# Shaping an antibody against a Fis family regulator

The binder covers a mostly helical surface of a Fis family transcriptional regulator from Neptuniibacter, where acidic side chains lie alongside histidines, an arginine, leucines and a tyrosine. All structures and binding effects described here are predicted by computation, and none has been measured.

Target sequence: MNKSDKKLEKALRESLTEVCDIALESVAGFQWITHRVDFKRFPDSLRIVAVFATDDDISHAKSHREDLYLQSLITDKLTSAGIKLKKPEKQIFLDSEQACDLQCEGDWNRKLLRY

Starting antibody Fv: VH: QVQLTESGPGLVAPSQSLSITCTVSGFSLKKYHVHWVRQPPGKGLEWLVVIWLDDETDYNSALKSRLSISKDNSKSQVFLKMNSLQTDDTAMYYCARFPPMDYWGQGTTLTVSS VL: DIELTQSPATLSVTPGDSVSLSCRASQSVSRYLHWYQQKSHESPRLLIKYASTRESGIPSRFSGSGSGTDFTLSINSVETEDFGMYFCQQGYSTTYTFGGGTKLEIK

The two are predicted to dock like this:
């Protein structure tokens, strides 16, 4: 990973940490957030995964438009760091610890390969 | 700082319509939902309606035929209208920000009396 | 519509007592249950969100527990400023409801 890529990775991590701190207080069922990226195809390759406790928490979030709130929060924080998502609705995903336990035996390294 | 402030007519005759306004500051109506809640004198809280950040709405099912809610994002205002007022609509009316209802207005009193 | 039943309706206590307030839902609301305090002539104040998470600035003597249909607000060593009304509210449905309230009063 070159010097420019390390700078982008740091900016991503810092921005998503700010999102996480806010979302833990404001988004029911939210637990943590992570990303995947191929810097050769940045920013279009950027995938952001917000992890909830259960699938029911995801369904509740969608019916209460908290998925839209979280999408906006992520987009705003990344934009402030100089990272502009072109299609945030196609680059931000919701997943759950429940789904990871059922599908991947709790192994998030395996679960995140899908993104 | 987050603030919500209700304003309304105070006194209205039976069968007339209510129009009350919630003016907000410190947050965007494009990013938060706003609820209306009322409280008759000496009684509990009754949830009335929400306007979601995407302009969709959900209403208390018992009152839906008489209620409407709208907002003007550029003026930071949410509007509640209620038709066919009766004396049992007498209450304190609050607007509140969600999620969860962490910020409430001070309320505005509506009295429905002839 | 999801009905919330609060009990008791009134709870008379001496400062220093510890108390528990009950909220029961007519169907599961998961943990999407919130507790509010309302003092005389004031707007409601959020105490506990999502069954058990204390809102910022709320004293640690307040705690919440439960999930599904049965929820409890506990006040450990009641202080004089705690007297007033307590309401639960479900946020599971897109049509919200409040419980009827519990009045905490000085004995």
């Amino acid at each position: 990973m070159n010097k420019s890529d390390k700078k982008l990775e740091k900016a991503l991590r810092e921005s998503l940490t700010e999102v996480c701190d806010i979302a833990l207080e404001s988004v029911a069922g939210f637990q943590w957030i992570t990303h995947r990226v191929d810097f050769k195809r940045f920013p279009d390759s950027l995938r952001i995964v917000a992890v909830f406790a259960t699938d029911d928490d995801i369904s509740h979030a969608k019916s209460h438009r908290e998925d839209l709130y979280l999408q906006s929060l992520i987009t705003d924080k990344l934009t402030s760091a100089g990272i502009k998502l072109k299609k945030p609705e196609k680059q931000i995903f919701l997943d759950s610890e429940q789904a990871c336990d059922l599908q991947c035996e709790g192994d998030w390294n395996r679960k995140l390969l899908r993104y | 700082q987050v603030q919500l402030t209700e304003s309304g007519p105070g006194l209205v005759a039976p069968s007339q319509s209510l129009s009350i306004t919630c003016t907000v500051s410190g947050f965007s109506l494009k990013k938060y939902h706003v609820h209306w809640v009322r409280q008759p004198p000496g009684k509990g809280l009754e949830w009335l309606v929400v306007i979601w950040l995407d302009d969709e709405t959900d209403y208390n099912s018992a009152l839906k035929s008489r209620l409407s809610i709208s907002k003007d994002n550029s003026k930071s205002q949410v509007f509640l209208k209620m038709n066919s007022l009766q004396t049992d609509d007498t209450a304190m009316y609050y607007c509140a920000r969600f999620p969860p209802m962490d910020y409430w207005g001070q309320g505005t009193t509506l009295t429905v009396s002839s | 519509d999801i009905e919330l039943t609060q009990s008791p309706a009134t709870l008379s206590v001496t400062p220093g007592d510890s108390v528990s307030l009950s909220c029961r839902a007519s169907q599961s609301v998961s943990r999407y249950l919130h507790w509010y305090q309302q003092k005389s002539h004031e707007s409601p104040r959020l105490l506990i969100k999502y069954a058990s998470t204390r809102e910022s600035g709320i004293p640690s003597r307040f705690s919440g527990s439960g999930s599904g249909t049965d929820f409890t607000l506990s006040i450990n060593s009641v202080e004089t400023e705690d007297f007033g009304m307590y309401f639960c509210q479900q946020g599971y449905s897109t049509t919200y409801t409040f419980g009827g309230g519990t009045k905490l009063e000085i004995k």

Numbering is sequential along each chain. Each candidate is built on, and compared with, the baseline, meaning the best design so far.

## Heavy-chain W52Q

What happens when glutamine replaces this CDR-H2 tryptophan? The substitution is predicted to be strongly deleterious. The tryptophan rests against target H64 and R65. Glutamine may replace those contacts poorly, but the candidate yields no reliable pose to inspect.

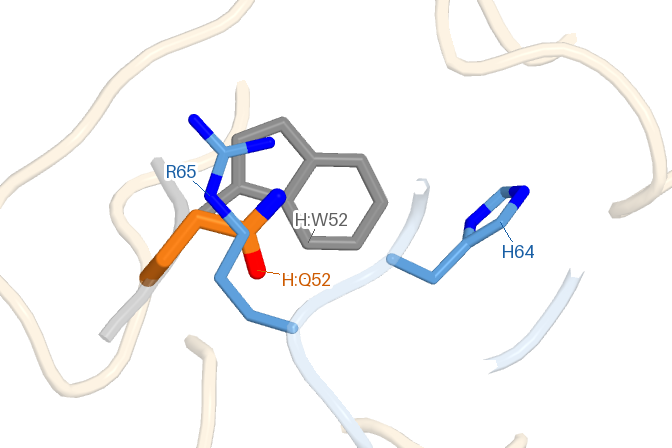
Heavy-chain W52Q beside target H64 and R65, with the old side chain gray, the new one orange and target residues blue. Each close-up shows one of several predicted models, with close polar atoms joined by dashes; the text follows the consensus of the predictions, so the two can differ.

## Heavy-chain H33R

Does arginine suit this CDR-H1 position? The modelled interface deteriorates. Histidine hydrogen-bonds to target E66 and the backbone of H64. Arginine forms a salt bridge with E66, but heavy-chain Y32, L53 and P99 lose their packing on target Y69, L68 and E66, respectively. The longer side chain may unsettle its neighbours.

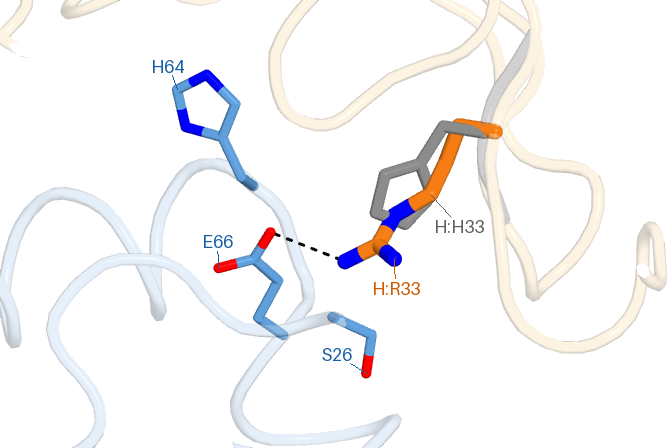
Heavy-chain H33R with target S26, H64 and E66, the old binder overlaid on the new pose.

## Heavy-chain W52K and light-chain T94Y

How does lysine in CDR-H2 fare with tyrosine in CDR-L3? The pair is predicted to be highly deleterious. In the baseline, the tryptophan meets target H64 and R65, and the threonine meets S63. No dependable pose emerges, and the two effects cannot be separated.

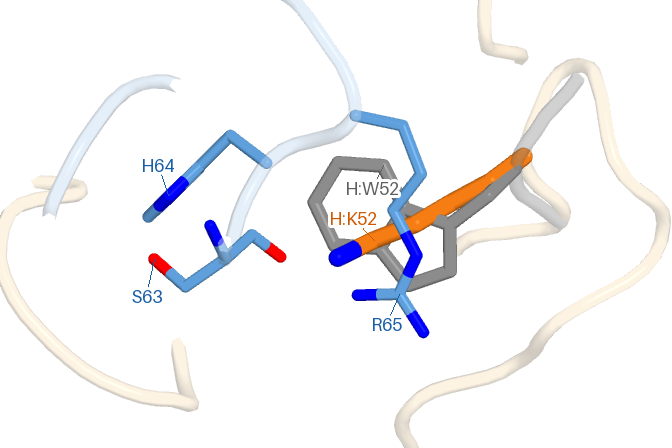
Heavy-chain W52K placed on the earlier design's pose, with target S63, H64 and R65.

## Heavy-chain D54R and light-chain S93V

What follows a CDR-H2 charge reversal combined with valine in CDR-L3? The predicted effect is deleterious. Aspartate pairs with target R65 and touches L68, whereas arginine hydrogen-bonds to S72. Valine lacks the serine's backbone bond to target H64. The pose shifts, gaining other contacts with target R65 and D56 but losing CDR-H1 contacts with H64, Y69 and D76.

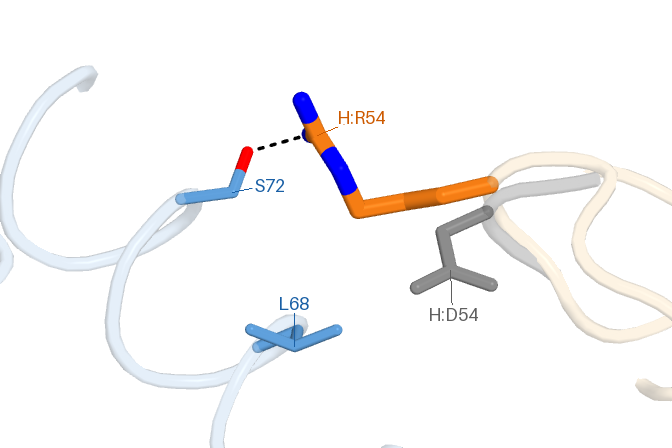
Heavy-chain D54R with target L68 and S72, the old binder overlaid on the new pose.

## Light-chain Y92W and T94F

How does CDR-L3 respond to larger, aromatic side chains? The modelled interface deteriorates. Tryptophan lies against target D56 and H60, where tyrosine only grazes H60 and H64, and phenylalanine contacts H64 instead of S63. Heavy-chain H33 and light-chain S93 lose hydrogen bonds to target H64, which may outweigh the added packing.

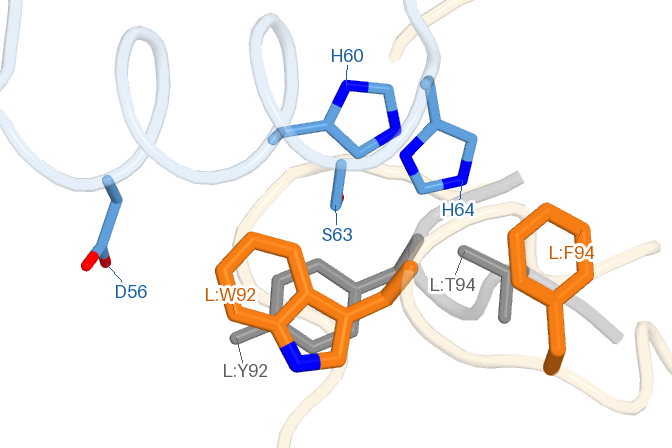
Light-chain Y92W and T94F with target D56, H60, S63 and H64.

## Heavy-chain W52Y and light-chain G91S

What comes of a smaller ring in CDR-H2 and serine in CDR-L3? Together they are predicted to be deleterious. Tyrosine keeps the packing against target H64 and R65, and serine keeps the backbone bonds to H60 and H64. Another bond to H64 passes from light-chain S93 to Y92. These similar contacts leave the decline unexplained.

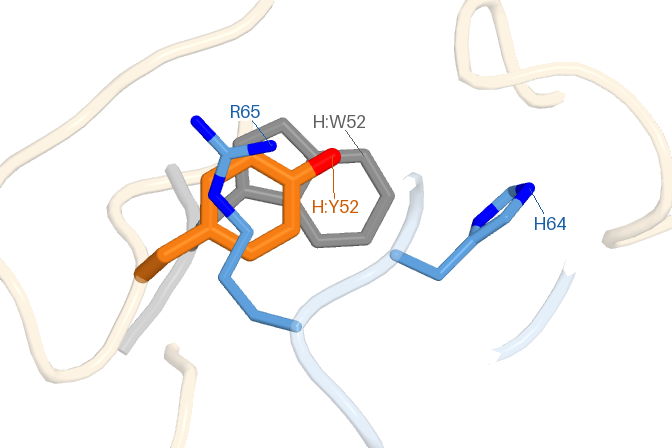
Heavy-chain W52Y beside target H64 and R65.

## Heavy-chain E56S

Does trading this CDR-H2 glutamate for serine matter? The modelled interface improves, and the candidate becomes the baseline. Despite its opposite charge, glutamate hardly reaches target R65. Serine hydrogen-bonds to that arginine, and heavy-chain D58 gains a salt bridge with it. The shorter side chain may give R65 room to meet both partners.

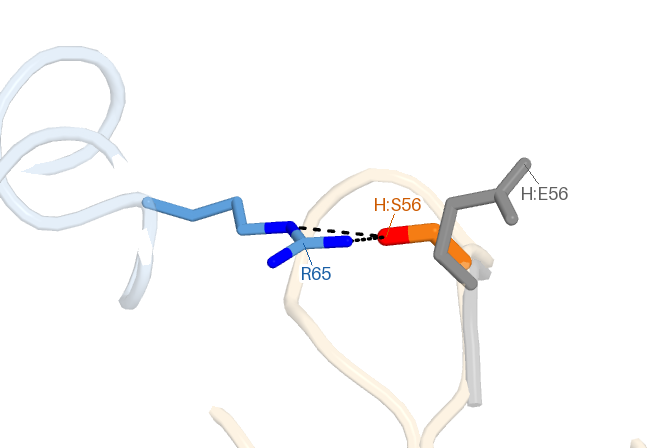
Heavy-chain E56S beside target R65.

## Heavy-chain W52T and S56D

What do threonine and aspartate do in CDR-H2? They are predicted to be severely deleterious, so the baseline stands. They replace both the ring lying against target H64 and R65 and the serine bonded to R65. Without a trustworthy pose, any new contacts are unknown.

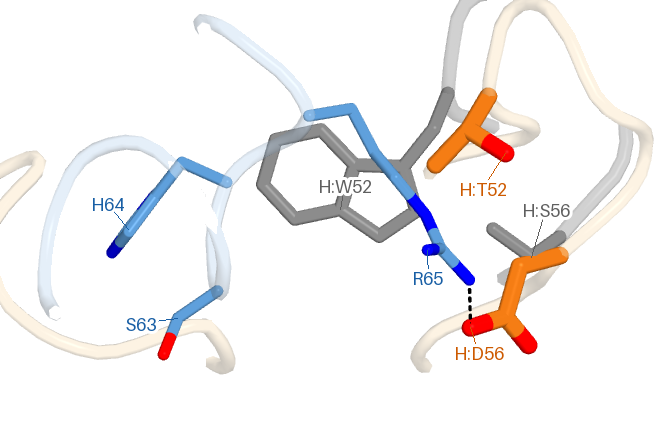
Heavy-chain W52T and S56D with target S63, H64 and R65.

## Heavy-chain F98Y

What does an added hydroxyl do in CDR-H3? The substitution is predicted to be deleterious. Either ring only brushes target E66, and light-chain Y96 gains a hydrogen bond to target H64. The contacts do not account for this result.

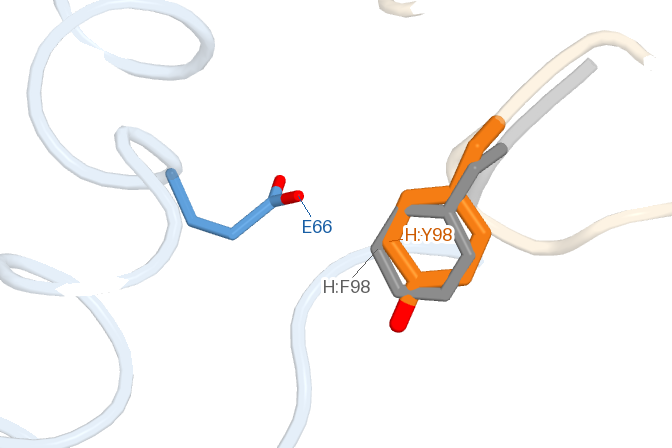
Heavy-chain F98Y beside target E66.

## Heavy-chain K31I and light-chain T94V

How do branched nonpolar residues fare in CDR-H1 and CDR-L3? The modelled interface improves greatly, and both substitutions join the baseline. Lysine's salt bridge with target D76 gives way to isoleucine packing across Y69, S72, L73 and D76, a partly hydrophobic helix face that plausibly suits it. Valine contacts target H64, where threonine contacts S63.

Heavy-chain K30, Y32 and H33 gain hydrogen bonds to target S72, Y69 and R65, respectively, while heavy-chain H33 and light-chain S93 lose their earlier ones. Neither substitution can be credited alone.

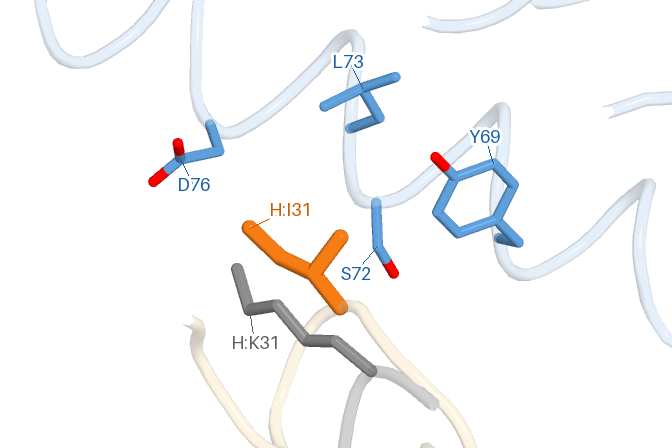
Heavy-chain K31I with target Y69, S72, L73 and D76.

## Light-chain G91E

What if this CDR-L3 glycine becomes glutamate? The change is predicted to be neutral and is not kept. Backbone bonds to target H60 and H64 persist, and glutamate adds packing against both and a hydrogen bond to H60. Repulsion from nearby target E66 may cancel those gains.

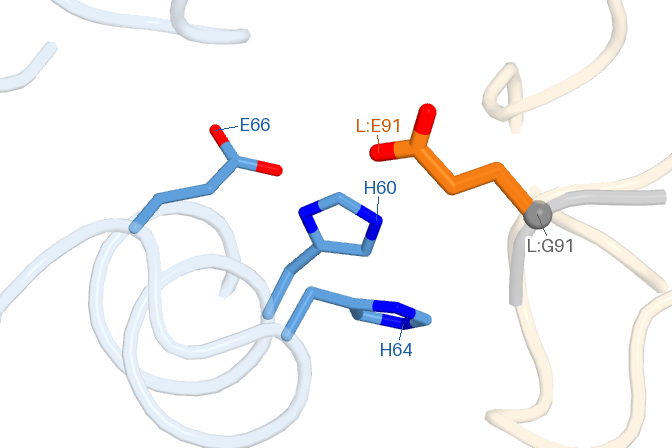
Light-chain G91E with target H60, H64 and E66.

## Heavy-chain I31H and light-chain Y96S

How do histidine in CDR-H1 and serine in CDR-L3 compare with the baseline? The modelled interface deteriorates sharply. Histidine merely skims the helix face that isoleucine covers, and serine loses the tyrosine's packing and hydrogen bond with target H64. Some earlier hydrogen bonds return, but neighbouring contacts with target Y69 and S72 disappear. Lost packing at either site could be responsible.

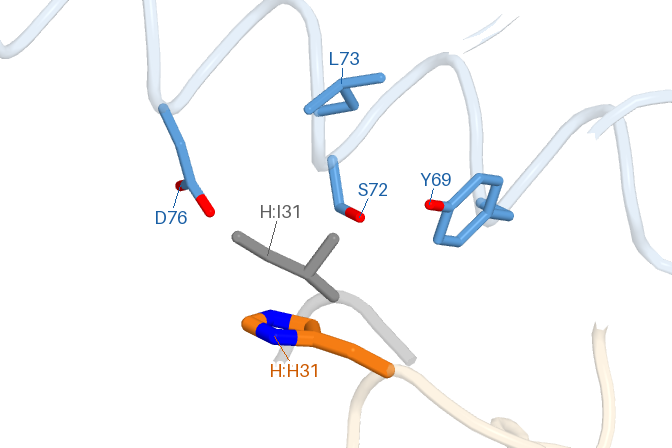
Heavy-chain I31H with target Y69, S72, L73 and D76.

## Heavy-chain W52S and light-chain R31Q

What is the effect of serine in CDR-H2 with glutamine in CDR-L1? The pair is predicted to be roughly neutral, leaving the baseline unchanged. Serine replaces the tryptophan's packing with a hydrogen bond to target R65, which heavy-chain S56 now also packs against. Glutamine loses the salt bridge to target D57. The new R65 contacts may compensate, so a ring at heavy-chain 52 appears dispensable in this setting.

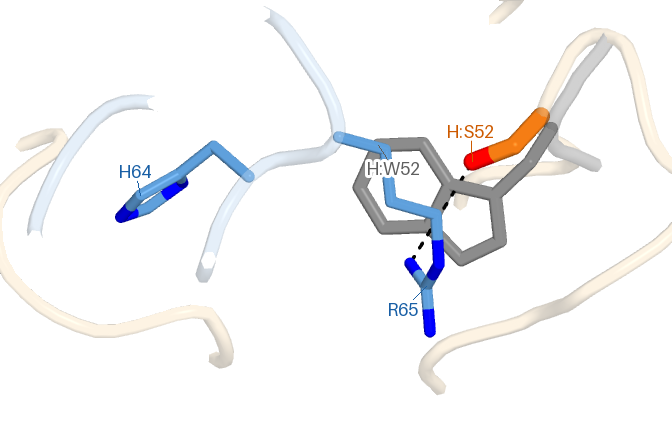
Heavy-chain W52S beside target H64 and R65.

## Heavy-chain L53D

How does aspartate fare in place of this CDR-H2 leucine? It is predicted to be strongly deleterious, and no credible pose results. Leucine sits against target L68, a nonpolar partner that probably suits a charged side chain poorly.

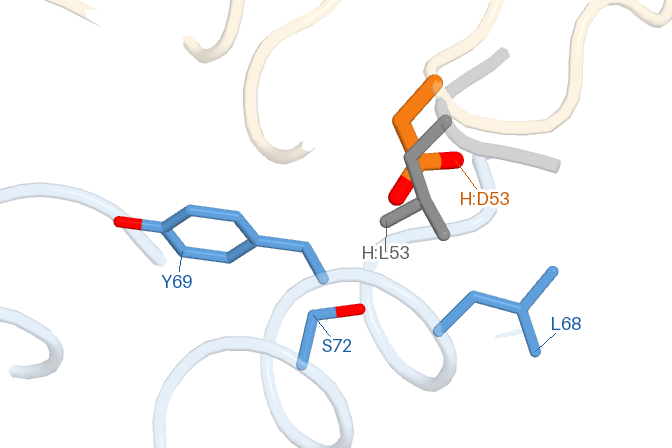
Heavy-chain L53D with target L68, Y69 and S72.

## Heavy-chain W52Y and L53I

What do two conservative CDR-H2 substitutions do together? They are predicted to be beneficial, and both are carried forward. Tyrosine packs against target R65 without the tryptophan's H64 contact, while isoleucine keeps the leucine's contact with L68. A subtler fit is possible, but the contacts do not explain the gain or show which substitution supplies it.

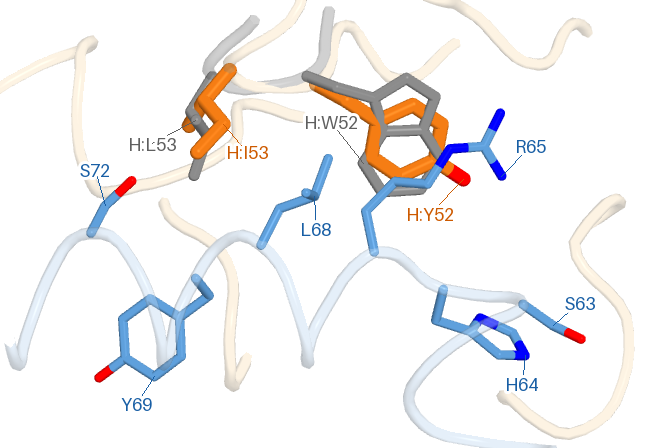
Heavy-chain W52Y and L53I with target S63, H64, R65, L68, Y69 and S72.

## Heavy-chain K31I, W52Y, L53I and E56S with light-chain T94V

The best design overall carries these five substitutions. Its interface is confidently modelled and predicted to be much better than the starting one.

Final sequence: VH: QVQLTESGPGLVAPSQSLSITCTVSGFSLKIYHVHWVRQPPGKGLEWLVVIYIDDSTDYNSALKSRLSISKDNSKSQVFLKMNSLQTDDTAMYYCARFPPMDYWGQGTTLTVSS VL: DIELTQSPATLSVTPGDSVSLSCRASQSVSRYLHWYQQKSHESPRLLIKYASTRESGIPSRFSGSGSGTDFTLSINSVETEDFGMYFCQQGYSVTYTFGGGTKLEIK

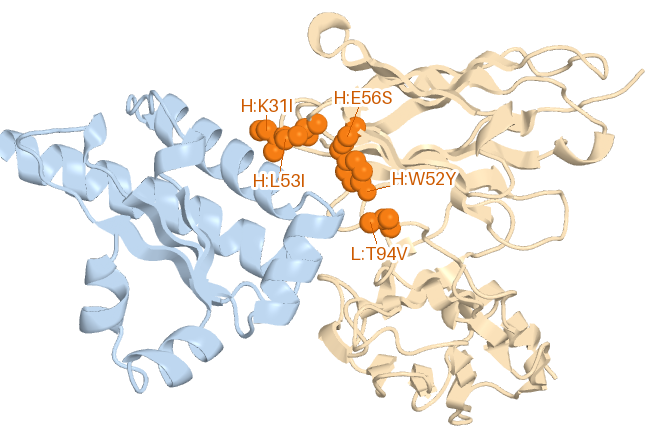
The whole final complex, with the target pale blue, the binder pale orange and side chains that differ from the start as orange spheres.

## What this target wants from a binder

The predictions favor branched nonpolar side chains at heavy-chain 31 and 53, against the target helix bearing L68, Y69 and L73. Near target R65, they favor a small hydrogen-bonding serine at heavy-chain 56, the only gain traced to a single substitution. Heavy-chain 52 depends on context: tyrosine appears in both a gain and a loss, serine in a neutral pair, and glutamine, lysine and threonine in large losses.

On the light chain, the favored design surrounds target H60 and H64 with backbone bonds from G91 and Y92, a compact V94 and an aromatic Y96. Light-chain R31 and K49 retain salt bridges to target D57 and E25, though neither is tested alone.

The predictions argue against aspartate at heavy-chain 53, arginine at heavy-chain 33 and tyrosine at heavy-chain 98. Paired substitutions also suggest avoiding charge reversal at heavy-chain 54 and bulky rings at light-chain 94. Overall, they favor close packing along the target helix, and an extra salt bridge or hydrogen bond does not by itself ensure a better modelled interface.